Designing a minibinder for an LprI-like protein

How can a small helical protein cover an oily surface while accommodating the charges around it? The target, a lysozyme inhibitor LprI-like N-terminal domain-containing protein from Alphaproteobacteria, poses that problem with a mostly helical site where aromatic rings and methionines lie alongside acidic residues and arginines. All structures and outcomes here are computed, not measured.

Target sequence: MQFRRPLSLLALALLVVGPHPVRADAPAAKDIAVIGDCLRKQDKKSGSQEADEAVCLMAVAKPCMGGDETAVTARRQIDCLDRERLVWDQIVNDSYKTMMNALEPDQQAKLREMQRSWIQTRDLTCAFWYDYFQGTMANPMIAYCNNRETARRAIFLRIFAADIAERK

Starting binder, 72 residues: MSKDQKVLKELKKRLDKTKEEMEEKGLTSPRNRLKALIKLKKKINKILKERGIKSEEVISQAYFLLYERFGF

Predicted complex (target, then binder):
Amino acid sequence: MQFRRPLSLLALALLVVGPHPVRADAPAAKDIAVIGDCLRKQDKKSGSQEADEAVCLMAVAKPCMGGDETAVTARRQIDCLDRERLVWDQIVNDSYKTMMNALEPDQQAKLREMQRSWIQTRDLTCAFWYDYFQGTMANPMIAYCNNRETARRAIFLRIFAADIAERK
Amino acid sequence: MSKDQKVLKELKKRLDKTKEEMEEKGLTSPRNRLKALIKLKKKINKILKERGIKSEEVISQAYFLLYERFGF
């Protein structure tokens, strides 16, 4: 009497995979190129020239706002900041994959936990600043915080991923 | 240009000037930036109140300008 159980598992899986109207967007190719070219310029610095990948922050968002963030709505500010964050998110994910492909299983487990903890820390950090500024709605300060924190992580992982890939 | 936009442009100019002055004096450490952020938040709140700005959107835009320049 045990033929009533397996179909519910398949139905549950199909229900979870339904279309998502606000699914995570991929970054535009031109935005990838803008930040990628900026980061490549930092990679070429050597000797007494000091690299600073942080100068690449806002490289998509600022032009998206027309070069003057005070001349656009808060919605446009948020949209431009989120548009840039998609590029930094891709760099985080690509760097993570590169590291996972090169690391041993115990190191993979530590990297996985490190990235889970970072996601929670980012969300709490930006929530703290939102609360400190007594925010009551979605606002561009949180979008900026998320963009900046993701960019910092992307830069950090990109450097390690490049070193690990070179060793292999 | 709306009253709200004029206030935001004025705040941007003041924040940019303060940041430039601090950079010229070498006051760029996390300690100096955090102390400036705290002081400027109070000043921004006073200006917004004096100008009658009650829009949560405009207030959040003012905080974005502040945090982007002095946060870390």

Each step mutates the incumbent, the best design so far, and its mutations carry forward only if the variant outperforms it. Mutated residues always belong to the binder, and their partners are marked as the target's.

1. What does Lys12→His/Tyr63→Met do in helices 1 and 3? Result: The pair underperforms in silico, so the starting design stays. Lys12 forms salt bridges with target Asp68 and Glu69, while Tyr63 rests against target Phe133. The variant cannot be placed reliably on the target, leaving its contacts unknown and the blame unassigned.

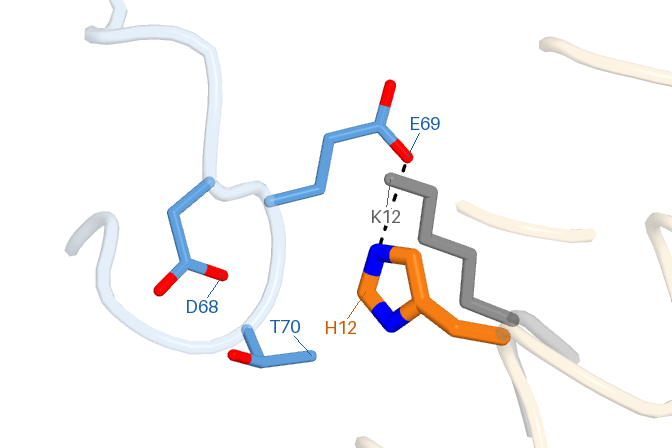
Lys12→His beside target Asp68, Glu69 and Thr70, with the old side chain gray, the new one orange and target residues blue. Each close-up shows one of several predicted models, with close polar atoms joined by dashes; only those that persist from model to model count as bonds in the text.

2. How does Tyr67→Phe/Glu68→Thr fare in helix 3? Result: It is predicted to improve binding, and both mutations are kept. Phe67 gives up tyrosine's hydrogen bond to target Trp129 but nestles among target Trp129, Phe133, Met141 and Tyr144. Thr68 still touches target Tyr144 and removes a negative charge near target Glu69. Less repulsion and a more oily ring could each contribute.

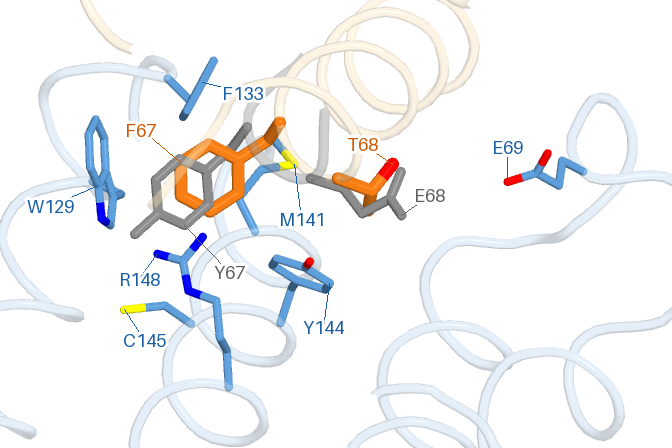
Tyr67→Phe/Glu68→Thr with target Glu69, Trp129, Phe133, Met141 and Tyr144.

3. What follows from Gln61→Arg/Gly71→Ala, in helix 3 and the loop after it? Result: The variant outperforms the incumbent in silico and replaces it. Gln61 hydrogen-bonds to target Gln77 and the backbone of target Glu69; Arg61 instead reaches the backbone of target Thr70 and Val72. Arginine's long, donor-rich side chain plausibly suits those carbonyls. Binder Ala71 retains a backbone hydrogen bond to target Arg148 and may stiffen the tail.

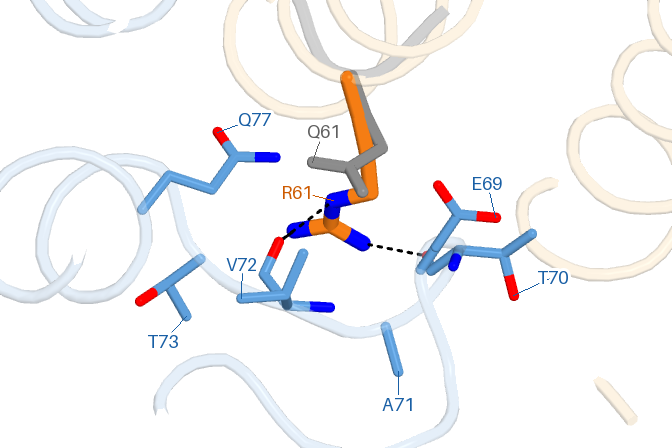
Gln61→Arg with target Glu69, Thr70, Ala71, Val72 and Gln77.

4. What happens with Arg61→Val/Arg69→Lys in helix 3? Result: It is predicted to impair binding severely and is dropped. No dependable complex emerges. Valine's side chain cannot reproduce Arg61's hydrogen bonds, and lysine, though still positive, may not match Arg69's salt bridge to target Glu69.

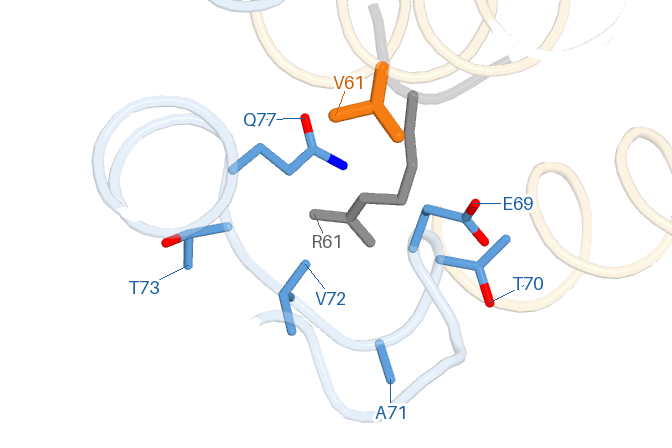
Arg61→Val near target Thr70, Ala71 and Val72.

5. How does the site respond to Lys41→Glu/Phe67→Asp? Result: The pair underperforms badly in silico. Lys41, in helix 2, lies along target Tyr132 and Phe133 and hydrogen-bonds to the former's backbone. The variant's placement is uncertain, but glutamate cannot donate that bond, and burying aspartate among Phe67's nonpolar neighbors would probably be costly.

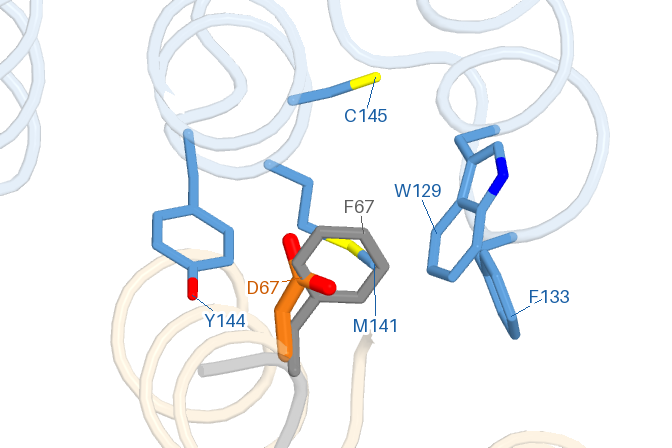
Phe67→Asp among target Trp129, Phe133, Met141 and Tyr144.

6. What about Phe67→Trp alone? Result: A large impairment of binding is predicted, so Phe67 stays. The modelled binder no longer settles convincingly on the target. Tryptophan is aromatic too, which suggests that its bigger ring system fits poorly in the pocket that phenylalanine occupies.

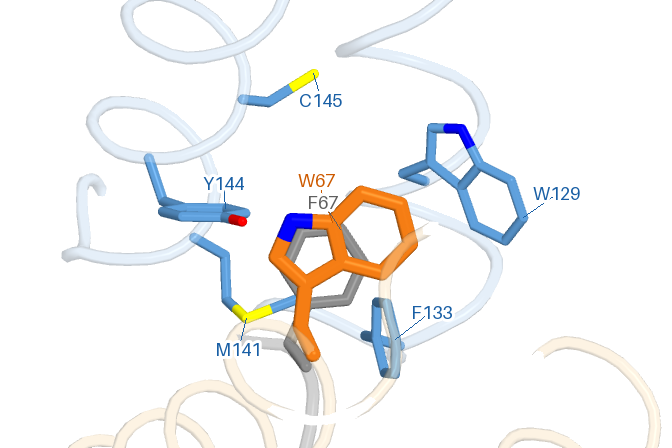
Phe67→Trp among target Trp129, Phe133, Met141 and Tyr144.

7. What does Leu8→Phe/Lys12→Phe do in helix 1? Result: It underperforms by a wide margin in silico. Both original side chains touch target Thr70, and the variant yields no trustworthy arrangement. Two rigid rings may be too bulky beside this small polar residue.

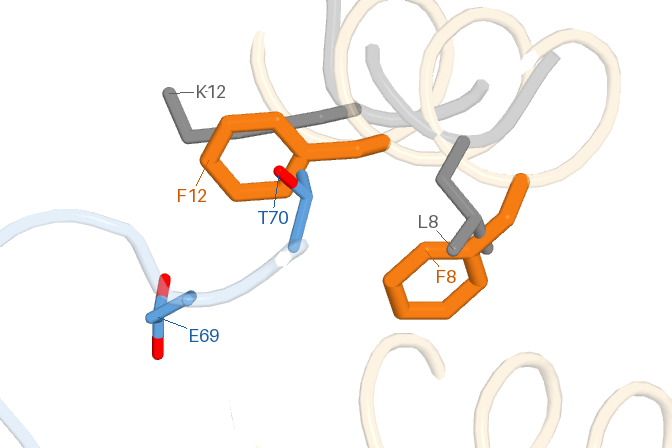
Leu8→Phe/Lys12→Phe beside target Glu69 and Thr70.

8. Does Arg31→Ala in helix 2 make a difference? Result: It is predicted to improve binding and joins the incumbent. Neither side chain makes lasting contact with the target, so contacts do not explain the gain. Alanine's preference for helices is one possible cause.

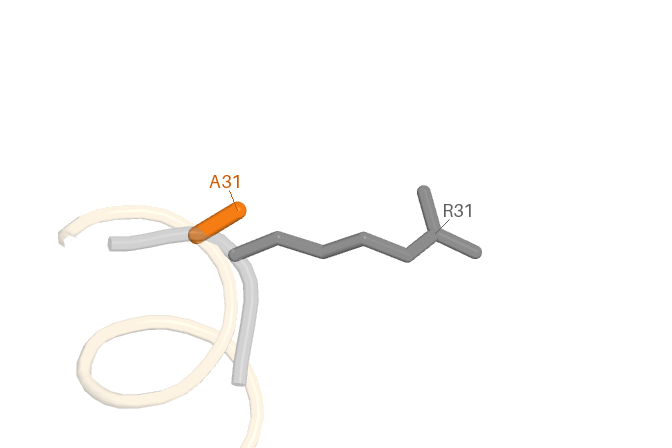
Arg31→Ala, with no target residue close enough to draw.

9. How does Ser60→Val/Arg61→Trp perform in helix 3? Result: In silico, it underperforms heavily. Ser60 hydrogen-bonds to the backbone of target Met137, and Arg61 to that of target Thr70 and Val72. The new contacts cannot be established, but these more hydrophobic replacements could leave the backbone groups without partners.

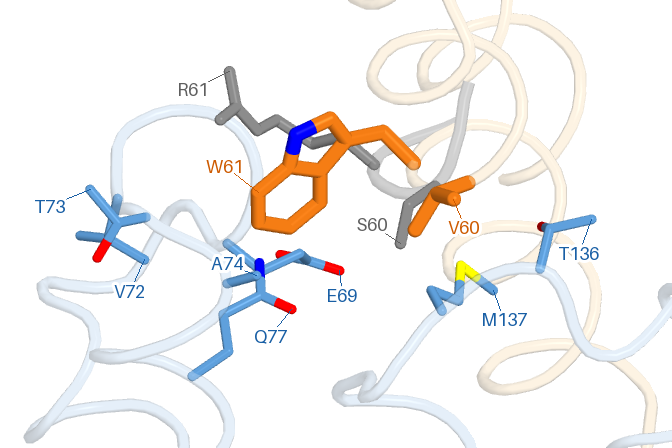
Ser60→Val/Arg61→Trp with target Val72, Gln77, Thr136 and Met137.

10. What is the effect of Lys12→Leu? Result: Predicted binding is essentially unchanged, and the incumbent stands. By now Lys12 only grazes target Glu69 and Thr70. Leucine leans on that threonine, and binder Lys9 gains a hydrogen bond to it. The charge at position 12 appears dispensable in this design.

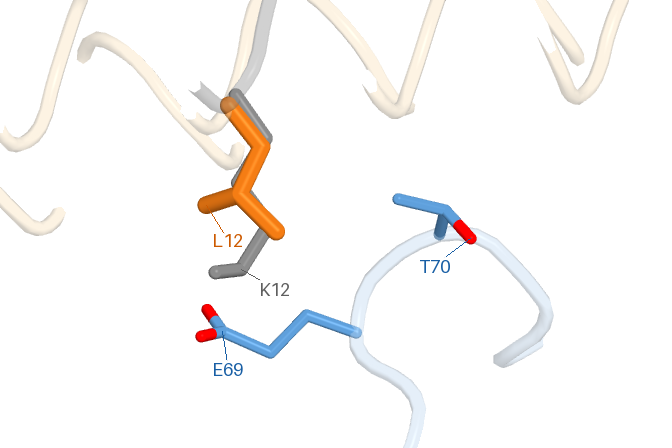
Lys12→Leu beside target Glu69 and Thr70.

11. What does Tyr63→Met do on its own? Result: It is predicted to impair binding sharply. Tyr63 spans target Phe133 and Met141, whereas methionine reaches only Phe133. Contacts also lapse elsewhere, including binder Glu56 against target Met137, suggesting that the broad ring helps seat helix 3.

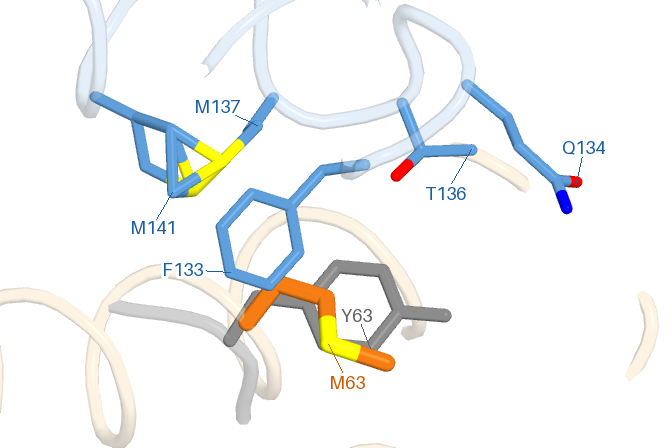
Tyr63→Met with target Phe133, Met137 and Met141.

12. How does Leu8→Val/Arg61→Pro fare? Result: It greatly underperforms in silico, with no credible bound structure. Proline cannot supply Arg61's hydrogen bonds and tends to disrupt helices, while the shorter valine may fall short of target Thr70. Either could contribute.

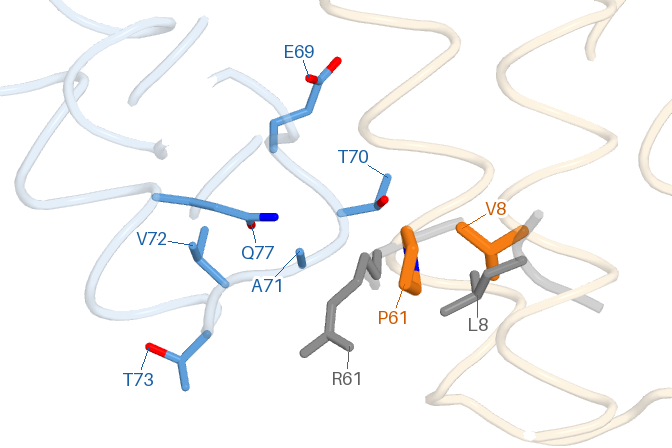
Leu8→Val/Arg61→Pro near target Thr70, Ala71 and Val72.

13. And Leu8→Ile/Tyr63→Leu? Result: Predicted binding is strongly impaired, and the binder's position is unresolved. Leucine lacks the flat face that Tyr63 presents to target Phe133 and Met141, and isoleucine changes the branching beside target Thr70. The pairing does not separate their effects.

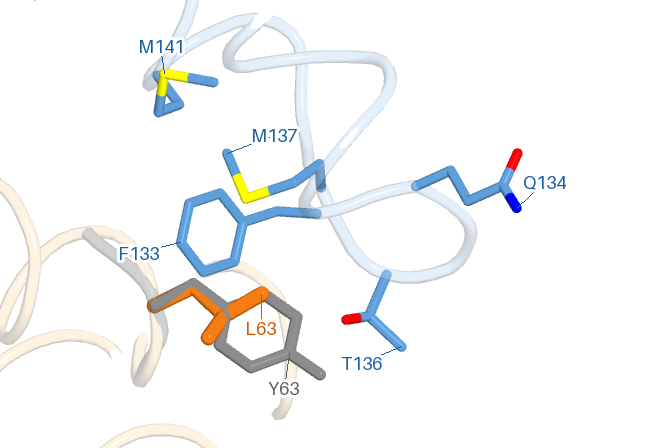
Tyr63→Leu with target Phe133, Met137 and Met141.

14. What comes of Lys41→Met/Phe67→Val? Result: The variant underperforms markedly in silico. Met41 keeps target Phe133 but loses both the packing and the hydrogen bond with target Tyr132. Val67 retains target Met141 and Tyr144 but no longer reaches target Trp129 or Phe133. Binder Leu37 picks up those two rings, apparently without making up the loss.

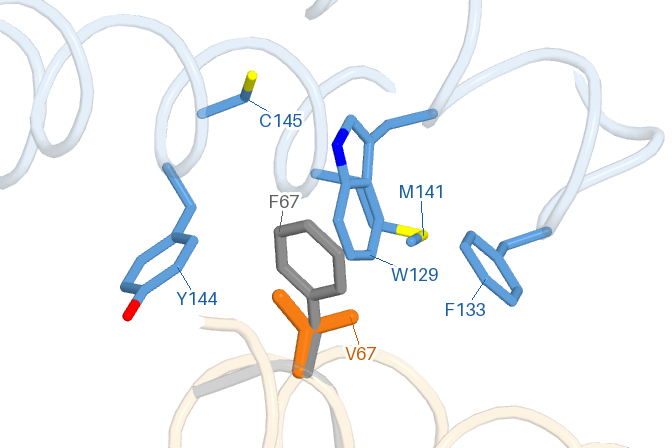
Phe67→Val among target Trp129, Phe133, Met141 and Tyr144.

15. What does Asn32→Asp/Lys54→Ser do, in helix 2 and the following loop? Result: It outperforms in silico and becomes the incumbent. Neither position engages the target steadily, before or after, and binder Glu57 loses a hydrogen bond to the backbone of target Ala74. The contacts leave this gain unexplained.

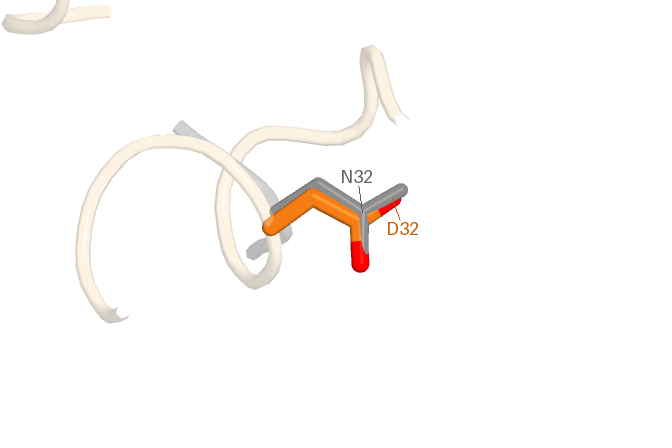
Asn32→Asp, with no target residue near enough to show.

16. How does Tyr63→Phe compare? Result: It is predicted to impair binding severely. Without the hydroxyl, the ring leaves target Met141 and merely brushes target Phe133 and Gln134, while binder Lys41 loses its hold on target Tyr132. The hydroxyl may help orient the ring, although no hydrogen bond from it to the target is evident.

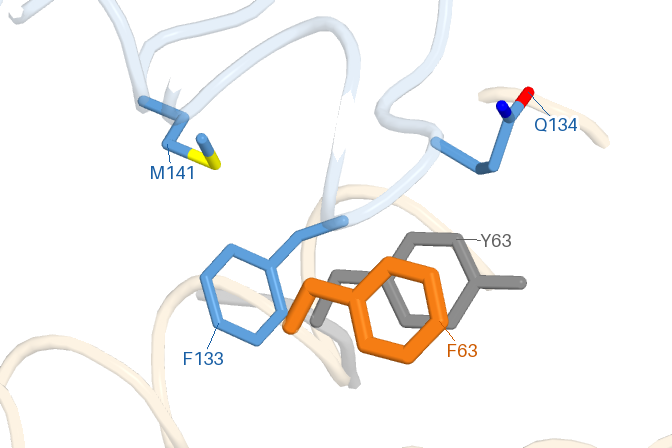
Tyr63→Phe with target Phe133, Gln134 and Met141.

17. What happens with the neighboring pair Tyr63→Ala/Phe64→Leu? Result: It underperforms substantially in silico. Ala63 keeps only target Met141. Phe64 fills a pocket of target Met65, Gln77, Leu81, Pro140 and Met141; leucine retains Gln77 and Pro140 and adds target Tyr144, but misses the rest. Both smaller side chains probably leave oily surface poorly covered.

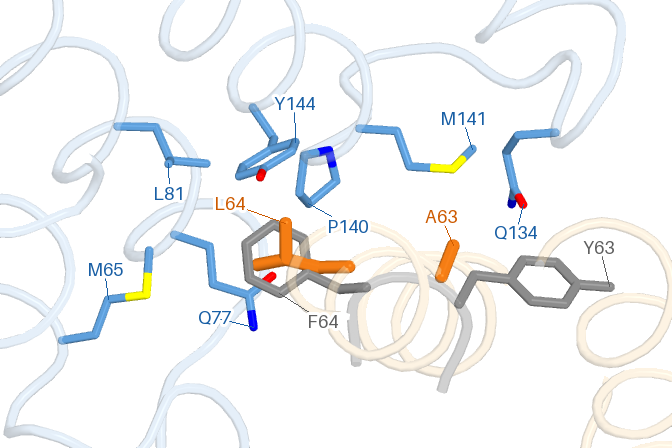
Tyr63→Ala/Phe64→Leu with target Met65, Gln77, Leu81, Pro140 and Met141.

18. How does Lys12→Leu/Phe72→Pro perform? Result: It is predicted to improve binding, and both mutations carry forward. At the binder's C-terminus, Pro72 preserves backbone hydrogen bonds to target Arg148 and Arg152 and adds contact with target Trp129. Binder Thr68 gains a backbone hydrogen bond to target Tyr144, although binder Arg33 comes near the like-charged target Arg148. Leu12 only skims target Thr70, where lysine rested, and was neutral in step 10, so proline is the likelier contributor.

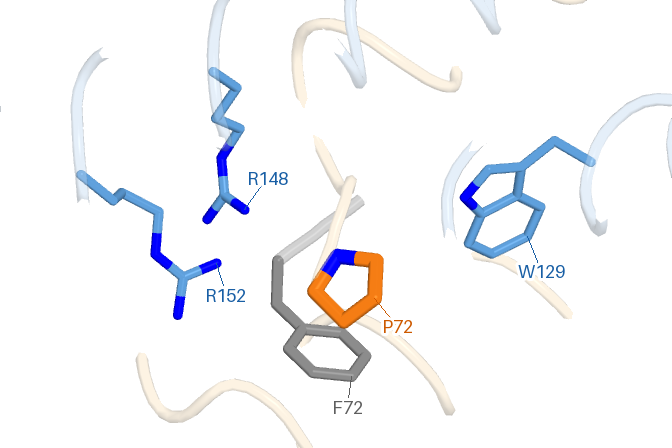
Phe72→Pro with target Trp129, Arg148 and Arg152.

19. What does Arg69→Asn do in helix 3? Result: It underperforms the incumbent by a large margin in silico and is dropped. The salt bridge to target Glu69 disappears, and the short, neutral asparagine finds no stable partner. Binder Glu56 and Ile59 also lose target Met137, suggesting that the charge pair helps hold the helix in place.

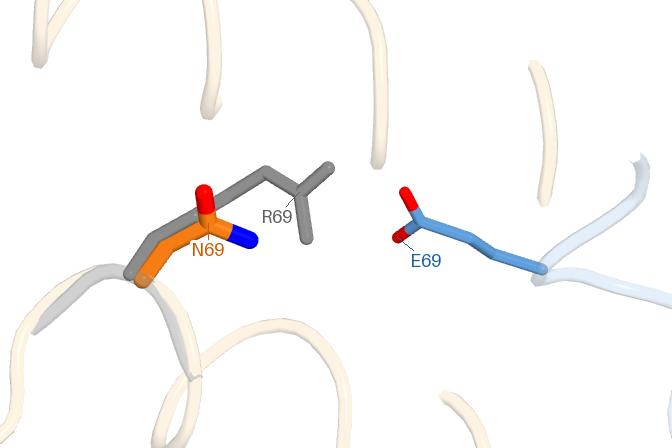
Arg69→Asn beside target Glu69.

The best design is the one from step 18, which far outperforms the start in silico. It carries Lys12→Leu/Arg31→Ala/Asn32→Asp/Lys54→Ser/Gln61→Arg/Tyr67→Phe/Glu68→Thr/Gly71→Ala/Phe72→Pro, and its interface is predicted with confidence.

Final sequence: MSKDQKVLKELLKRLDKTKEEMEEKGLTSPADRLKALIKLKKKINKILKERGISSEEVISRAYFLLFTRFAP

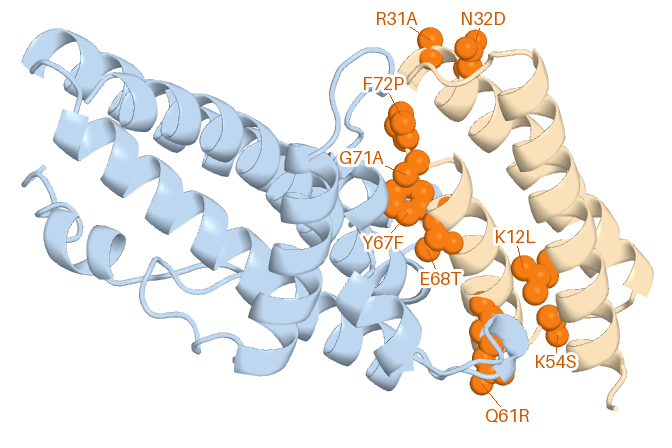
The final complex, with the target pale blue, the binder pale orange and side chains that differ from the start as orange spheres.

For this target, the predictions favor an aromatic core on binder helix 3. Position 63 prefers tyrosine against target Phe133 and Met141, and even phenylalanine is a poor substitute. Position 67 prefers phenylalanine among target Trp129, Phe133, Met141 and Tyr144, where tryptophan fares much worse. Phe64 fills the neighboring pocket, though it is never varied alone.

Around that core, they favor polar side chains that reach specific partners: Arg69 for target Glu69, and Lys41, Ser60 and Arg61 for the target's backbone. A neutral Thr68, Leu8 against target Thr70, and an Ala71–Pro72 tail offering its backbone to the target's arginines complete the picture. Apart from Arg69, the evidence for these comes from paired mutations. Position 12 accepts lysine or leucine, and changes away from the interface can also help.

The predictions argue against shrinking the core rings or removing Arg69's charge. With less certainty about each mutation's share, they also disfavor acids at positions 41 and 67, bulky rings at 8 and 12, and hydrophobic residues or proline in place of Arg61.